Today's target is a toxin from Pseudomonadota, and the chemical problem is a mixed surface. One helix face offers small residues, A35, A39, G40 and A42, with L43 beside them. Nearby sit the aromatic side chains of W25, H32 and Y33, the acids E36, D38 and E46, and a polar strand edge around Q65 and N67. A binder must meet greasy, charged and polar ground at once, with little depth to grip.

The toxin's sequence: MRELVKRPRARQDLKDIWRYGFETWGETQADHYLAELDAGMALLREHPALGKARDELRPGYRCLQINEHLVYYLVTPSVIRIVRVLHVRMDPDRHSLSEKNGR

The binder is a nanobody, a single antibody domain that reaches its target mainly through three loops, CDR1 to CDR3. I number it straight along the chain, not by an antibody scheme.

The starting nanobody: QVQLQESGGGSVQAGGSLTLSCAASGYTLPRYIPGWFRQAPGKENEGVAAITGLLGFATYADSVKGRFTISRDNAKDTVYLRMNSLKPEDTAIYYCASVVYDRGTGEYETYWGQGTQVTVSS

Structure prediction before any mutation:
């Protein structure tokens, strides 16, 4: 089973999503929204191909929609790497999918 | 303890239809990402369909798009897989699954049903 790792920008995306949810819906709903994202990412360890292929953005990239967010990830032999978590209305070409020192 | 029970499997001729059901019980925590998986003889387990959001967004394997439909009835805590235009290649054991947060381990865990056989004859 592959290890699930998140790039620093993806971790920041998740913090920003939680904060927005807290300010908009309150703590309970924000926690639940993040729990759905976390559960979907955990499932990728067992089924890495669940997301749609997005090779046009970058070879090997995949995308899984959970609620109003798209989880962008790539798959290596040992790792599921979460690259970004962007709202469905965000253009991935305008938001870097690459990270300097991505961890 | 979460229990998932599939039903609706059986044998059909090619071109036929079946609807699978997955009833969930025995849980006190939210269930996430309900889905259907299958394993054919000599093949790896593959994802077939999953519900990936509160609004019921669904994801499908390419091999079943346009033929299968996943849906959920939250009042009955039941997930369905309607399978139309069945092919012999759809022959497999079908499993339902959900993800639950395990407070004891601090991890998200996938729970699986026992499986239901679907056999499609040419």
């Amino acid at each position: 089973m592959r290890e699930l790792v998140k790039r620093p920008r993806a971790r920041q995306d998740l913090k920003d999503i939680w904060r927005y949810g807290f300010e908009t819906w309150g703590e309970t709903q924000a926690d639940h929204y993040l729990a759905e994202l976390d559960a979907g990412m955990a499932l990728l360890r067992e089924h890495p191909a669940l997301g749609k292929a997005r090779d046009e953005l970058r070879p090997g990239y995949r995308c899984l929609q959970i609620n109003e967010h798209l989880v962008y990830y790539l798959v290596t032999p040992s790792v599921i790497r979460i690259v970004r978590v962007l709202h469905v209305r965000m253009d991935p070409d305008r938001h870097s999918l690459s990270e300097k020192n991505g961890r | 303890q979460v229990q998932l029970q599939e039903s609706g499997g059986g044998s059909v001729q090619a071109g036929g239809s079946l609807t699978l059901s997955c009833a969930a019980s025995g849980y006190t925590l939210p269930r996430y990402i309900p889905g259907w998986f299958r394993q054919a003889p000599g093949k790896e387990n593959e994802g077939v369909a999953a519900i990936t959001g509160l609004l019921g967004f669904a994801t499908y394997a390419d091999s079943v798009k346009g033929r299968f439909t996943i849906s959920r009835d939250n009042a009955k805590d039941t997930v369905y897989l309607r399978m139309n235009s069945l092919k012999p290649e759809d022959t497999a054991i079908y499993y339902c699954a959900s993800v639950v947060y395990d407070r004891g381990t601090g991890e998200y865990e996938t729970y699986w049903g026992q499986g239901t056989q679907v056999t499609v004859s040419s």

Please keep one caution in mind: the structures and outcomes here all come from computation, not measurement, and real binding may differ. Each trial changes the best design so far, which at first is the starting design.

## Trial 1

The replacements were Y32->K/F57->T. In CDR1, the binder's Y32 lay against the toxin's H32, A35, E36 and A39. In CDR2, its F57 touched Q65 and N67.

The pair was expected to be a weaker binder, so the starting design stayed in place. The model gave no dependable position for either new side chain. Lysine may have suffered from setting a charge beside alanines, though the two effects can't be separated.

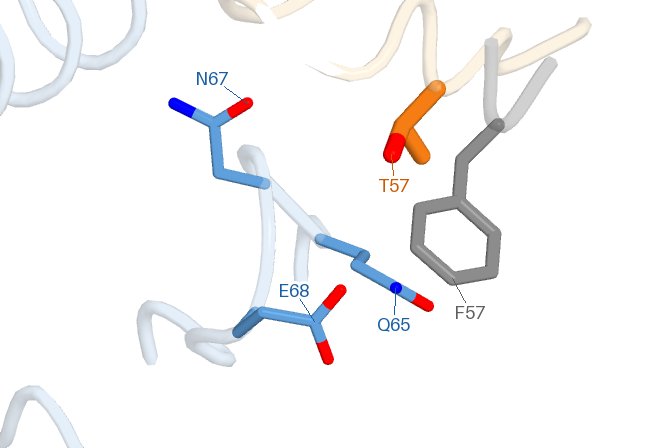
Close-up of F57->T, with the old side chain in gray, the new one in orange and the toxin's Q65, N67 and E68 in blue. In every panel, a dashed line is a polar contact in that particular model; the text follows the consensus of the predictions, so the two can differ.

## Trial 2

Next came T52->H/Y108->A. The binder's T52, in CDR2, used its side chain to hydrogen-bond to the backbone of Q65, touched I66, and shared a backbone-to-backbone hydrogen bond with N67. Y108, in CDR3, covered D38, A39 and A42.

Predicted binding was far weaker, and the starting design was kept. Neither replacement could be placed with confidence. Histidine is much bulkier than threonine and may not have fitted the same spot, but the loss of Y108 is a rival explanation.

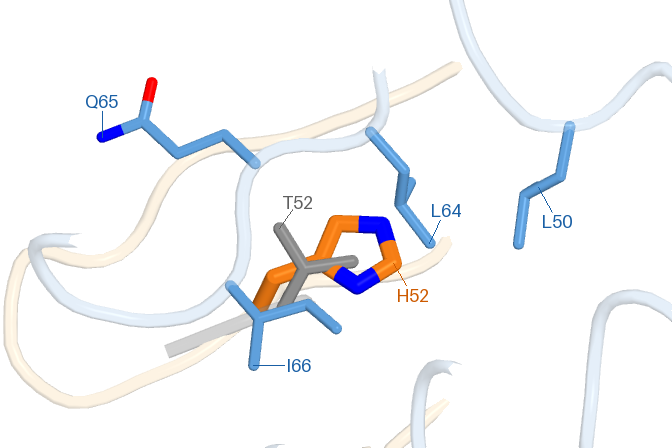
Close-up of T52->H, with the toxin's L50, L64, Q65 and I66.

## Trial 3

Here the replacements were Y32->R/F57->W, still on the starting design. Y32 was the CDR1 ring against H32, A35, E36 and A39; F57 was the CDR2 ring against Q65 and N67.

This version underperformed in silico and was not carried forward. Its new contacts were too uncertain to read. Arginine, like lysine, brings a positive charge to a surface rich in alanine, which is a plausible cost even with E36 close by.

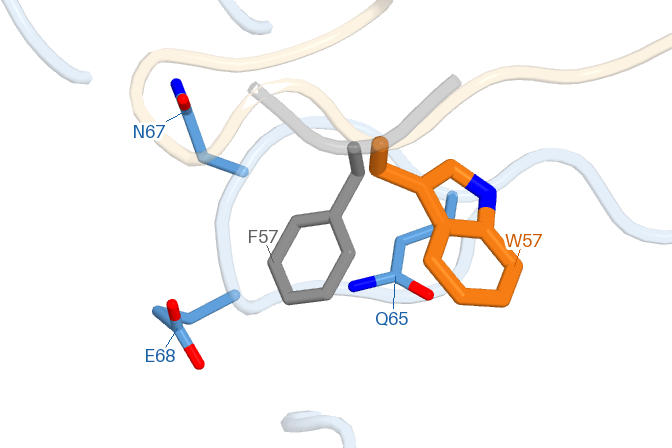
Close-up of F57->W, with the toxin's Q65, N67 and E68.

## Trial 4

Four replacements went in together: Y32->R/T52->A/F57->W/Y108->I. Beyond the two ring contacts just described, this touched T52, with its hydrogen bonds to Q65 and N67, and Y108, which covered D38, A39 and A42.

The set was predicted to destabilize the complex badly, so the starting design remained the best. No new side chain had a reliable placement. Alanine cannot make the side-chain hydrogen bond that threonine made, which may be part of the cost; Y108->I may be another part.

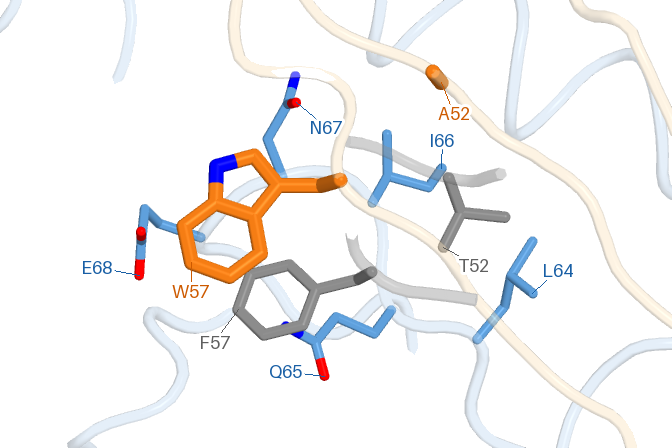
Close-up of F57->W and T52->A, with the toxin's L64, Q65, I66, N67 and E68.

## Trial 5

The replacements were Y32->F/L54->P/T59->I/Y108->F. Y32 and Y108 held the helix contacts we have met. L54, in CDR2, touched E36 and made a backbone hydrogen bond to N67, while T59 rested on L50.

Predicted binding was far weaker, and again nothing was carried forward. The model left all four positions unresolved. Proline stiffens the backbone, so it may have disturbed the hydrogen bond at position 54, but four simultaneous changes leave the blame shared.

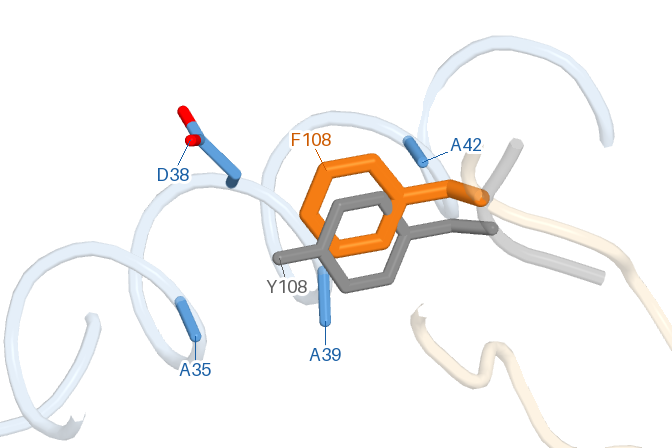
Close-up of Y108->F, with the toxin's A35, D38, A39 and A42.

## Trial 6

Two neighbors in CDR1 changed: Y32->I/I33->W. Y32 spanned H32, A35, E36 and A39, and the binder's I33 sat on A39 and G40.

The double replacement was expected to be a weaker binder, leaving the starting design in front. There was no trustworthy view of the new contacts. Tryptophan is very large for a place beside an alanine and a glycine, and crowding is a reasonable guess.

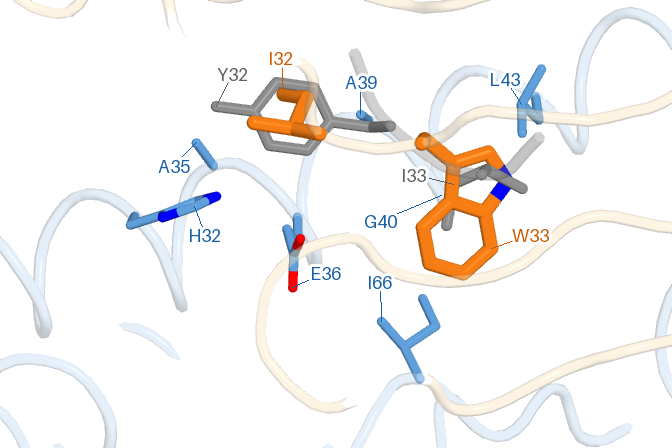
Close-up of I33->W and Y32->I, with the toxin's H32, A35, E36, A39, G40, L43 and I66.

## Trial 7

This trial tested P30->M/Y108->E. P30, in CDR1, had no lasting contact with the toxin. Y108 lay over D38, A39 and A42.

In silico, the pair underperformed the starting design, which was retained. Neither new side chain settled into a clear position. Glutamate carries the same negative charge as the toxin's D38, so repulsion is a likely contributor.

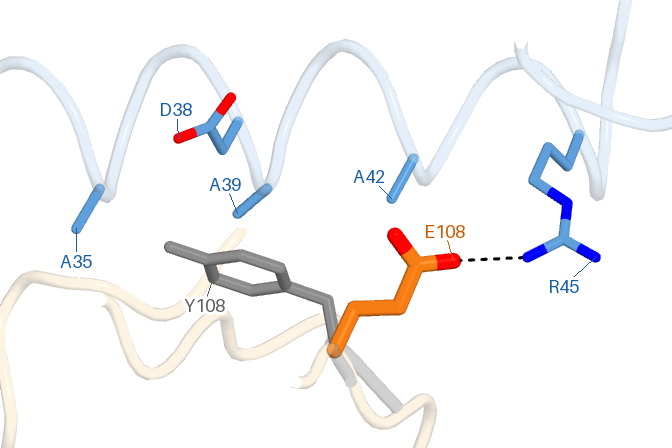
Close-up of Y108->E, with the toxin's A35, D38, A39, A42 and R45.

## Trial 8

Now I33->L/L54->I. I33 touched A39 and G40; L54 touched E36 and made its backbone hydrogen bond to N67.

Predicted binding was essentially unchanged, and the starting design was kept. This time the contacts were readable. L33 reached A39, L43 and I66, I54 moved to H32, and the binder's L55 gained N67. Against that, T52 lost its hydrogen bonds to Q65 and N67. Gains and losses may simply have balanced.

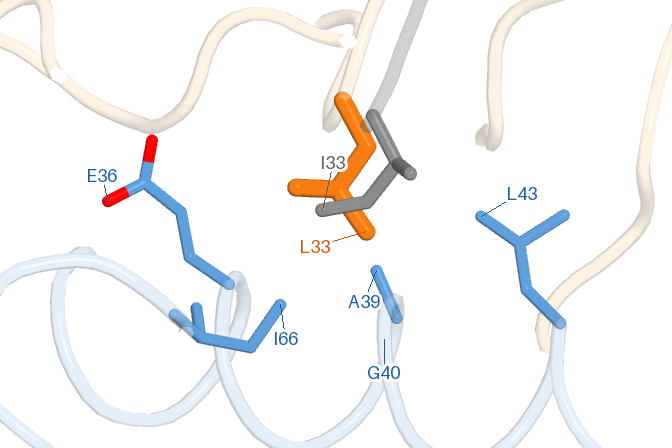
Close-up of I33->L, with the toxin's E36, A39, G40, L43 and I66.

## Trial 9

Four replacements again: G53->E/F57->E/V99->M/Y108->R. G53, in CDR2, only grazed N67, and F57 touched Q65 and N67. In CDR3, V99 sat on A39 and L43, with Y108 over D38, A39 and A42.

The combination was predicted to destabilize the complex, and the starting design held its place. No new contact could be trusted. Glutamate at 57 exchanges a greasy ring for a charge, with no opposite charge on Q65 or N67 to repay it, but the other three changes may matter as much.

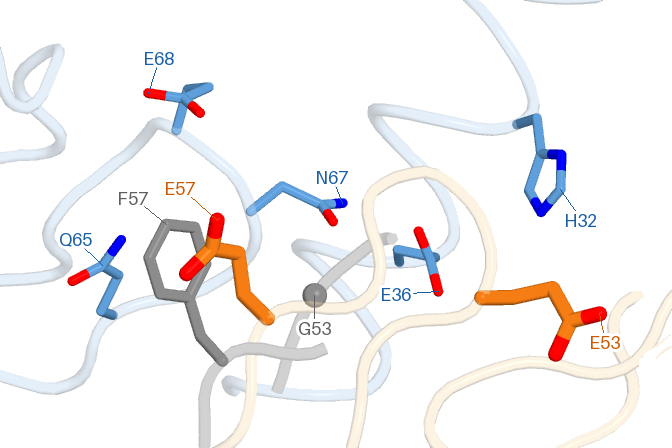
Close-up of F57->E and G53->E, with the toxin's H32, E36, Q65, N67 and E68.

## Trial 10

The replacements were I33->L/Y108->A. I33 touched A39 and G40, and Y108 covered D38, A39 and A42.

This version outperformed the starting design in silico and became the best design so far. L33 met A39 and I66, while A108 had only a marginal contact with A42. In CDR2, T52 gave up its earlier bonds for a new hydrogen bond to N67, L54 lost its backbone bond to N67, and G53 gained a backbone hydrogen bond to E36. That new bond may have helped; the contacts don't say which replacement deserves credit.

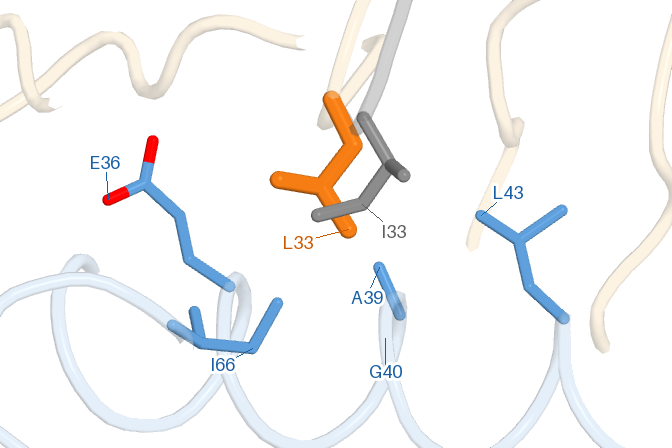
Close-up of I33->L, with the toxin's E36, A39, G40, L43 and I66.

## Trial 11

On that new design, the replacements were Y32->A/G53->M/L54->Y/L55->F. Y32 still spanned H32, A35, E36 and A39. G53 and L54 each made a backbone hydrogen bond to E36, L54 also touched H32 and Y33, and L55 touched N67.

The four together were predicted to stabilize the complex, and they were carried forward. A32 kept only E36. M53 and Y54 preserved the backbone bonds, and Y54 added a hydrogen bond to Q29 and contact with H32. F55 reached W25, Q29, H32, Y33 and N67. F57 gained I66, which L33 lost. An aromatic residue at 55 suits the toxin's own aromatic cluster, a likely but unisolated source of the gain.

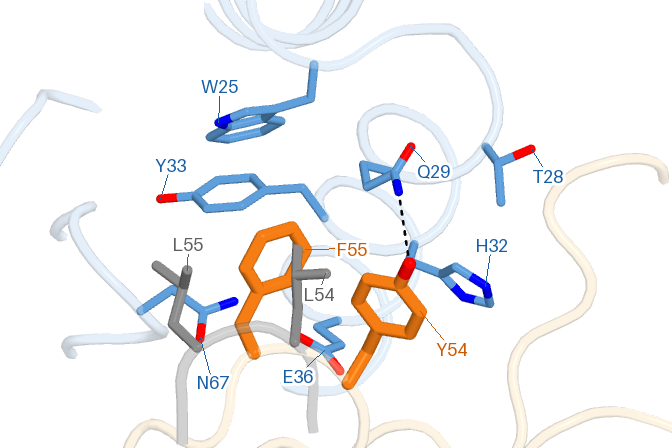
Close-up of L55->F and L54->Y, with the toxin's W25, T28, Q29, H32, Y33, E36 and N67.

## Trial 12

Next, A32->I/L33->Y/Y54->T/F57->L. A32 touched E36, and L33 touched A39. Y54 held Q29 and H32 and kept its backbone bond to E36; F57 covered Q65, I66 and N67.

Predicted binding was far weaker, so the best design so far was unchanged. The replacements had no settled contacts. Tyrosine at 33 may be too large beside the small A39, although losing the ring at 54 could also have hurt.

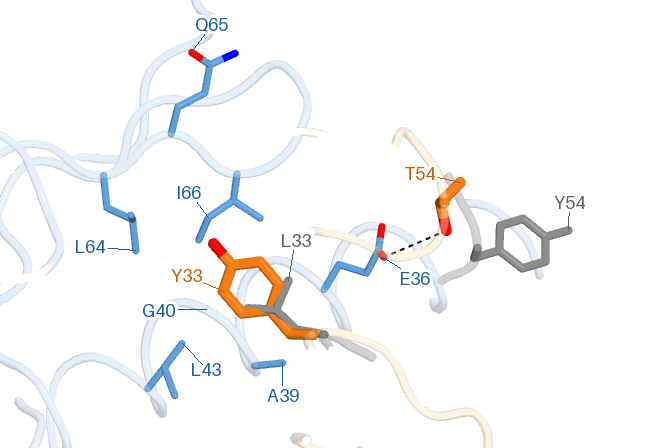
Close-up of L33->Y and Y54->T, with the toxin's E36, A39, G40, L43, L64, Q65 and I66.

## Trial 13

The set was T52->Q/F55->Y/V99->G/R103->F. T52 touched E36 and N67 and hydrogen-bonded to N67. F55 filled the area around W25, Q29, H32, Y33 and N67. V99 sat on A39 and L43, and R103, in CDR3, formed a salt bridge with the toxin's D31.

It was expected to be a far weaker binder and was set aside. The new arrangement was too uncertain to interpret. Phenylalanine has no charge with which to replace the salt bridge, one plausible loss among four changes.

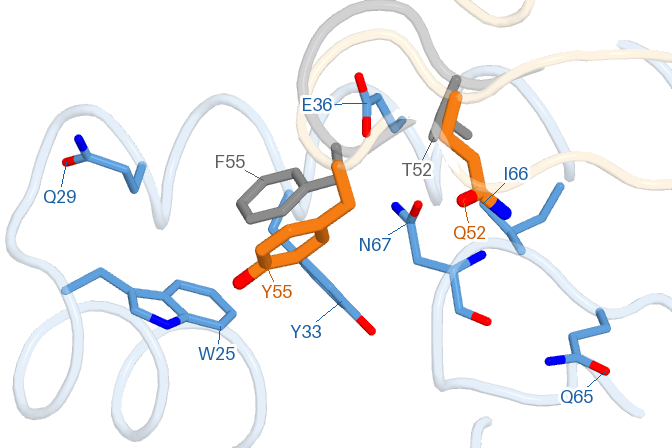
Close-up of F55->Y and T52->Q, the variant laid onto the earlier design's pose, with the toxin's W25, Q29, Y33, E36, Q65, I66 and N67.

## Trial 14

Here we had P34->A/T110->V. P34, in CDR1, made no lasting contact. T110, in CDR3, touched E46 and hydrogen-bonded to it.

The pair outperformed the best design so far in silico and took its place. A34 still touched nothing steadily, while V110 turned to L43. T52 gained a hydrogen bond to E36, Y101 gained contact with A35, and W112 lost a hydrogen bond to E46. Valine and L43 are both greasy, so that match may outweigh the lost polar contacts.

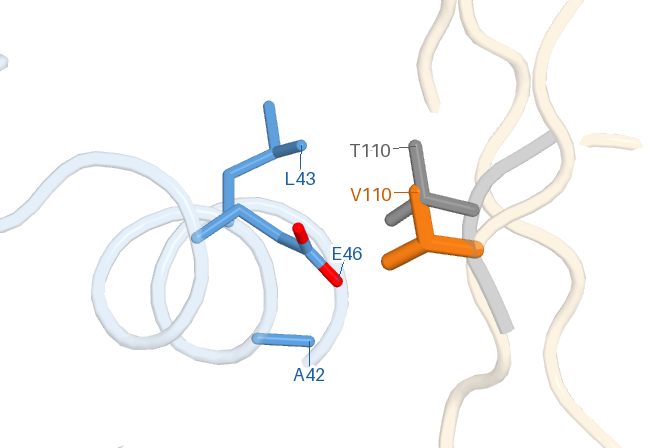
Close-up of T110->V, with the toxin's A42, L43 and E46.

## Trial 15

The replacements were F55->L/Y101->M. F55 touched W25, Q29, H32 and Y33 and made a backbone hydrogen bond to E36. Y101, in CDR3, rested on A35.

Predicted binding was weaker, and the best design so far stood. L55 kept the backbone bond but touched only Y33 and N67. M101 spread over A35, D38 and A39, apparently without making up the difference. Leucine has no aromatic ring to offer W25 and H32, which probably matters here.

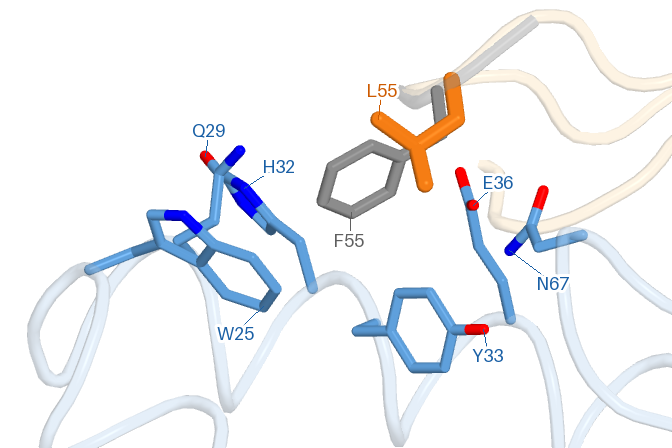
Close-up of F55->L, with the toxin's W25, Q29, H32, Y33, E36 and N67.

## Trial 16

Then F57->V/A108->S. F57 covered Q65, I66 and N67; A108 had its marginal contact with A42.

The result was a near tie in predicted binding, and the best design so far was kept. V57 held only N67, and T52 lost its hydrogen bond to E36. In return, S108 hydrogen-bonded to D38 and T59 touched Q65, which may have evened things out.

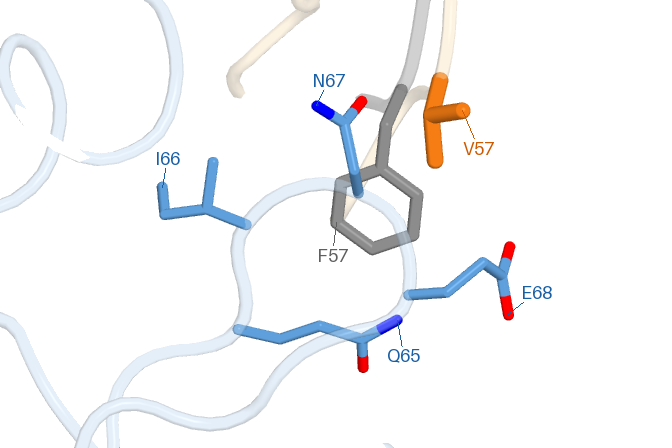
Close-up of F57->V, with the toxin's Q65, I66, N67 and E68.

## Trial 17

F57->V returned, now as L29->S/F57->V. L29, in CDR1, had no steady contact, and F57 covered Q65, I66 and N67.

Once more the complex was predicted to be about as stable as before, and nothing was carried forward. S29 made no steady contact, V57 kept only N67, and T52 again lost its bond to E36. Valine is smaller but still greasy, which may be why the change was tolerated.

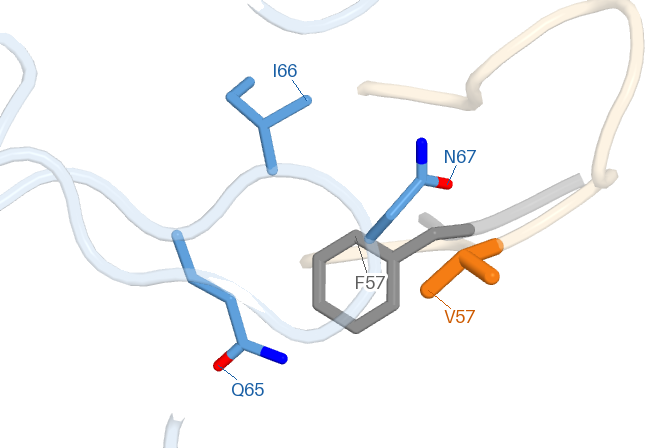
Close-up of F57->V, with the toxin's Q65, I66 and N67.

## Trial 18

The replacements were L33->H/M53->F/F55->P/F57->L. L33 touched A39 and L43, M53 made a backbone hydrogen bond to E36, F55 combined its aromatic contacts with another such bond, and F57 covered Q65, I66 and N67.

This set was predicted to destabilize the complex severely, and it was not adopted. The model offered no firm contacts. Proline at 55 removes the aromatic ring, a probable cost, though not one we can isolate.

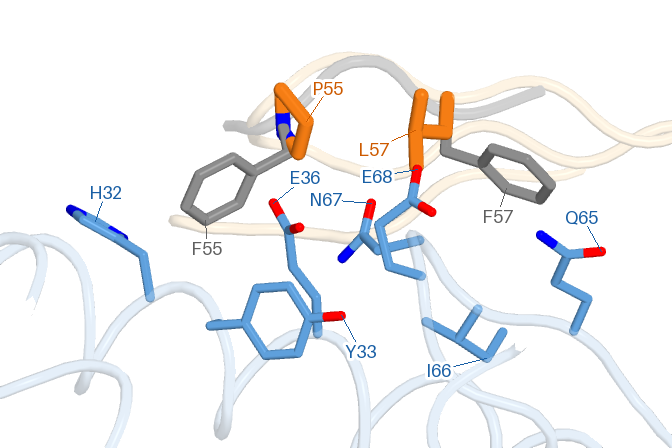
Close-up of F55->P and F57->L, the variant laid onto the earlier design's pose, with the toxin's H32, Y33, E36, Q65, I66, N67 and E68.

## What this target wants

The overall best is the design from trial 14, predicted to bind far more strongly than the starting nanobody.

Its sequence: QVQLQESGGGSVQAGGSLTLSCAASGYTLPRALAGWFRQAPGKENEGVAAITMYFGFATYADSVKGRFTISRDNAKDTVYLRMNSLKPEDTAIYYCASVVYDRGTGEAEVYWGQGTQVTVSS

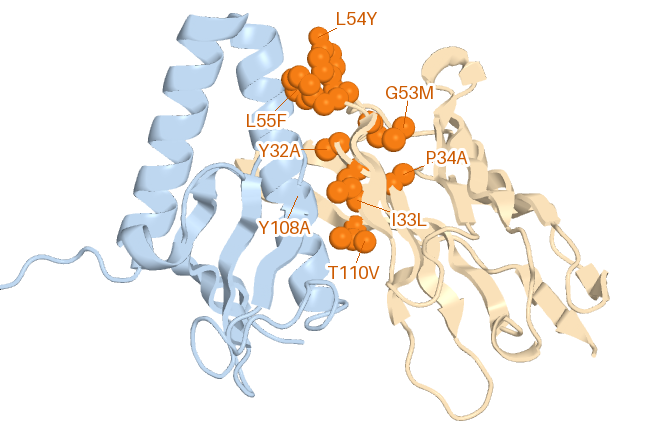
The whole final complex, with the toxin in pale blue, the binder in pale orange, and the side chains that differ from the start as orange spheres.

The predictions favor a CDR2 that brings aromatic side chains to the toxin's W25, Q29, H32 and Y33. Phenylalanine at 55 has the best support: leucine, tyrosine and proline all appeared in weaker sets. Tyrosine at 54 adds Q29 and H32. The backbone at 53, 54 and 55 bonds to E36, so proline in this stretch looks risky.

Threonine at 52 also seems worth keeping, since histidine, alanine and glutamine each appeared in far weaker sets. At 57, phenylalanine or valine looks acceptable, while a charge there found no support.

Against the small helix residues, the predictions favor modest side chains: leucine at 33, alanine at 32, and alanine or serine at 108. Large rings at 33 and charges at 32 or 108 came only with weaker predictions. Valine at 99 and 110 suits L43, and R103 may be worth keeping for D31.

Most of these replacements traveled in company, so treat each position as a lead to test alone. In short, the predictions favor aromatics for the aromatic cluster, small greasy residues for the alanine face, and a CDR2 backbone left free to bond.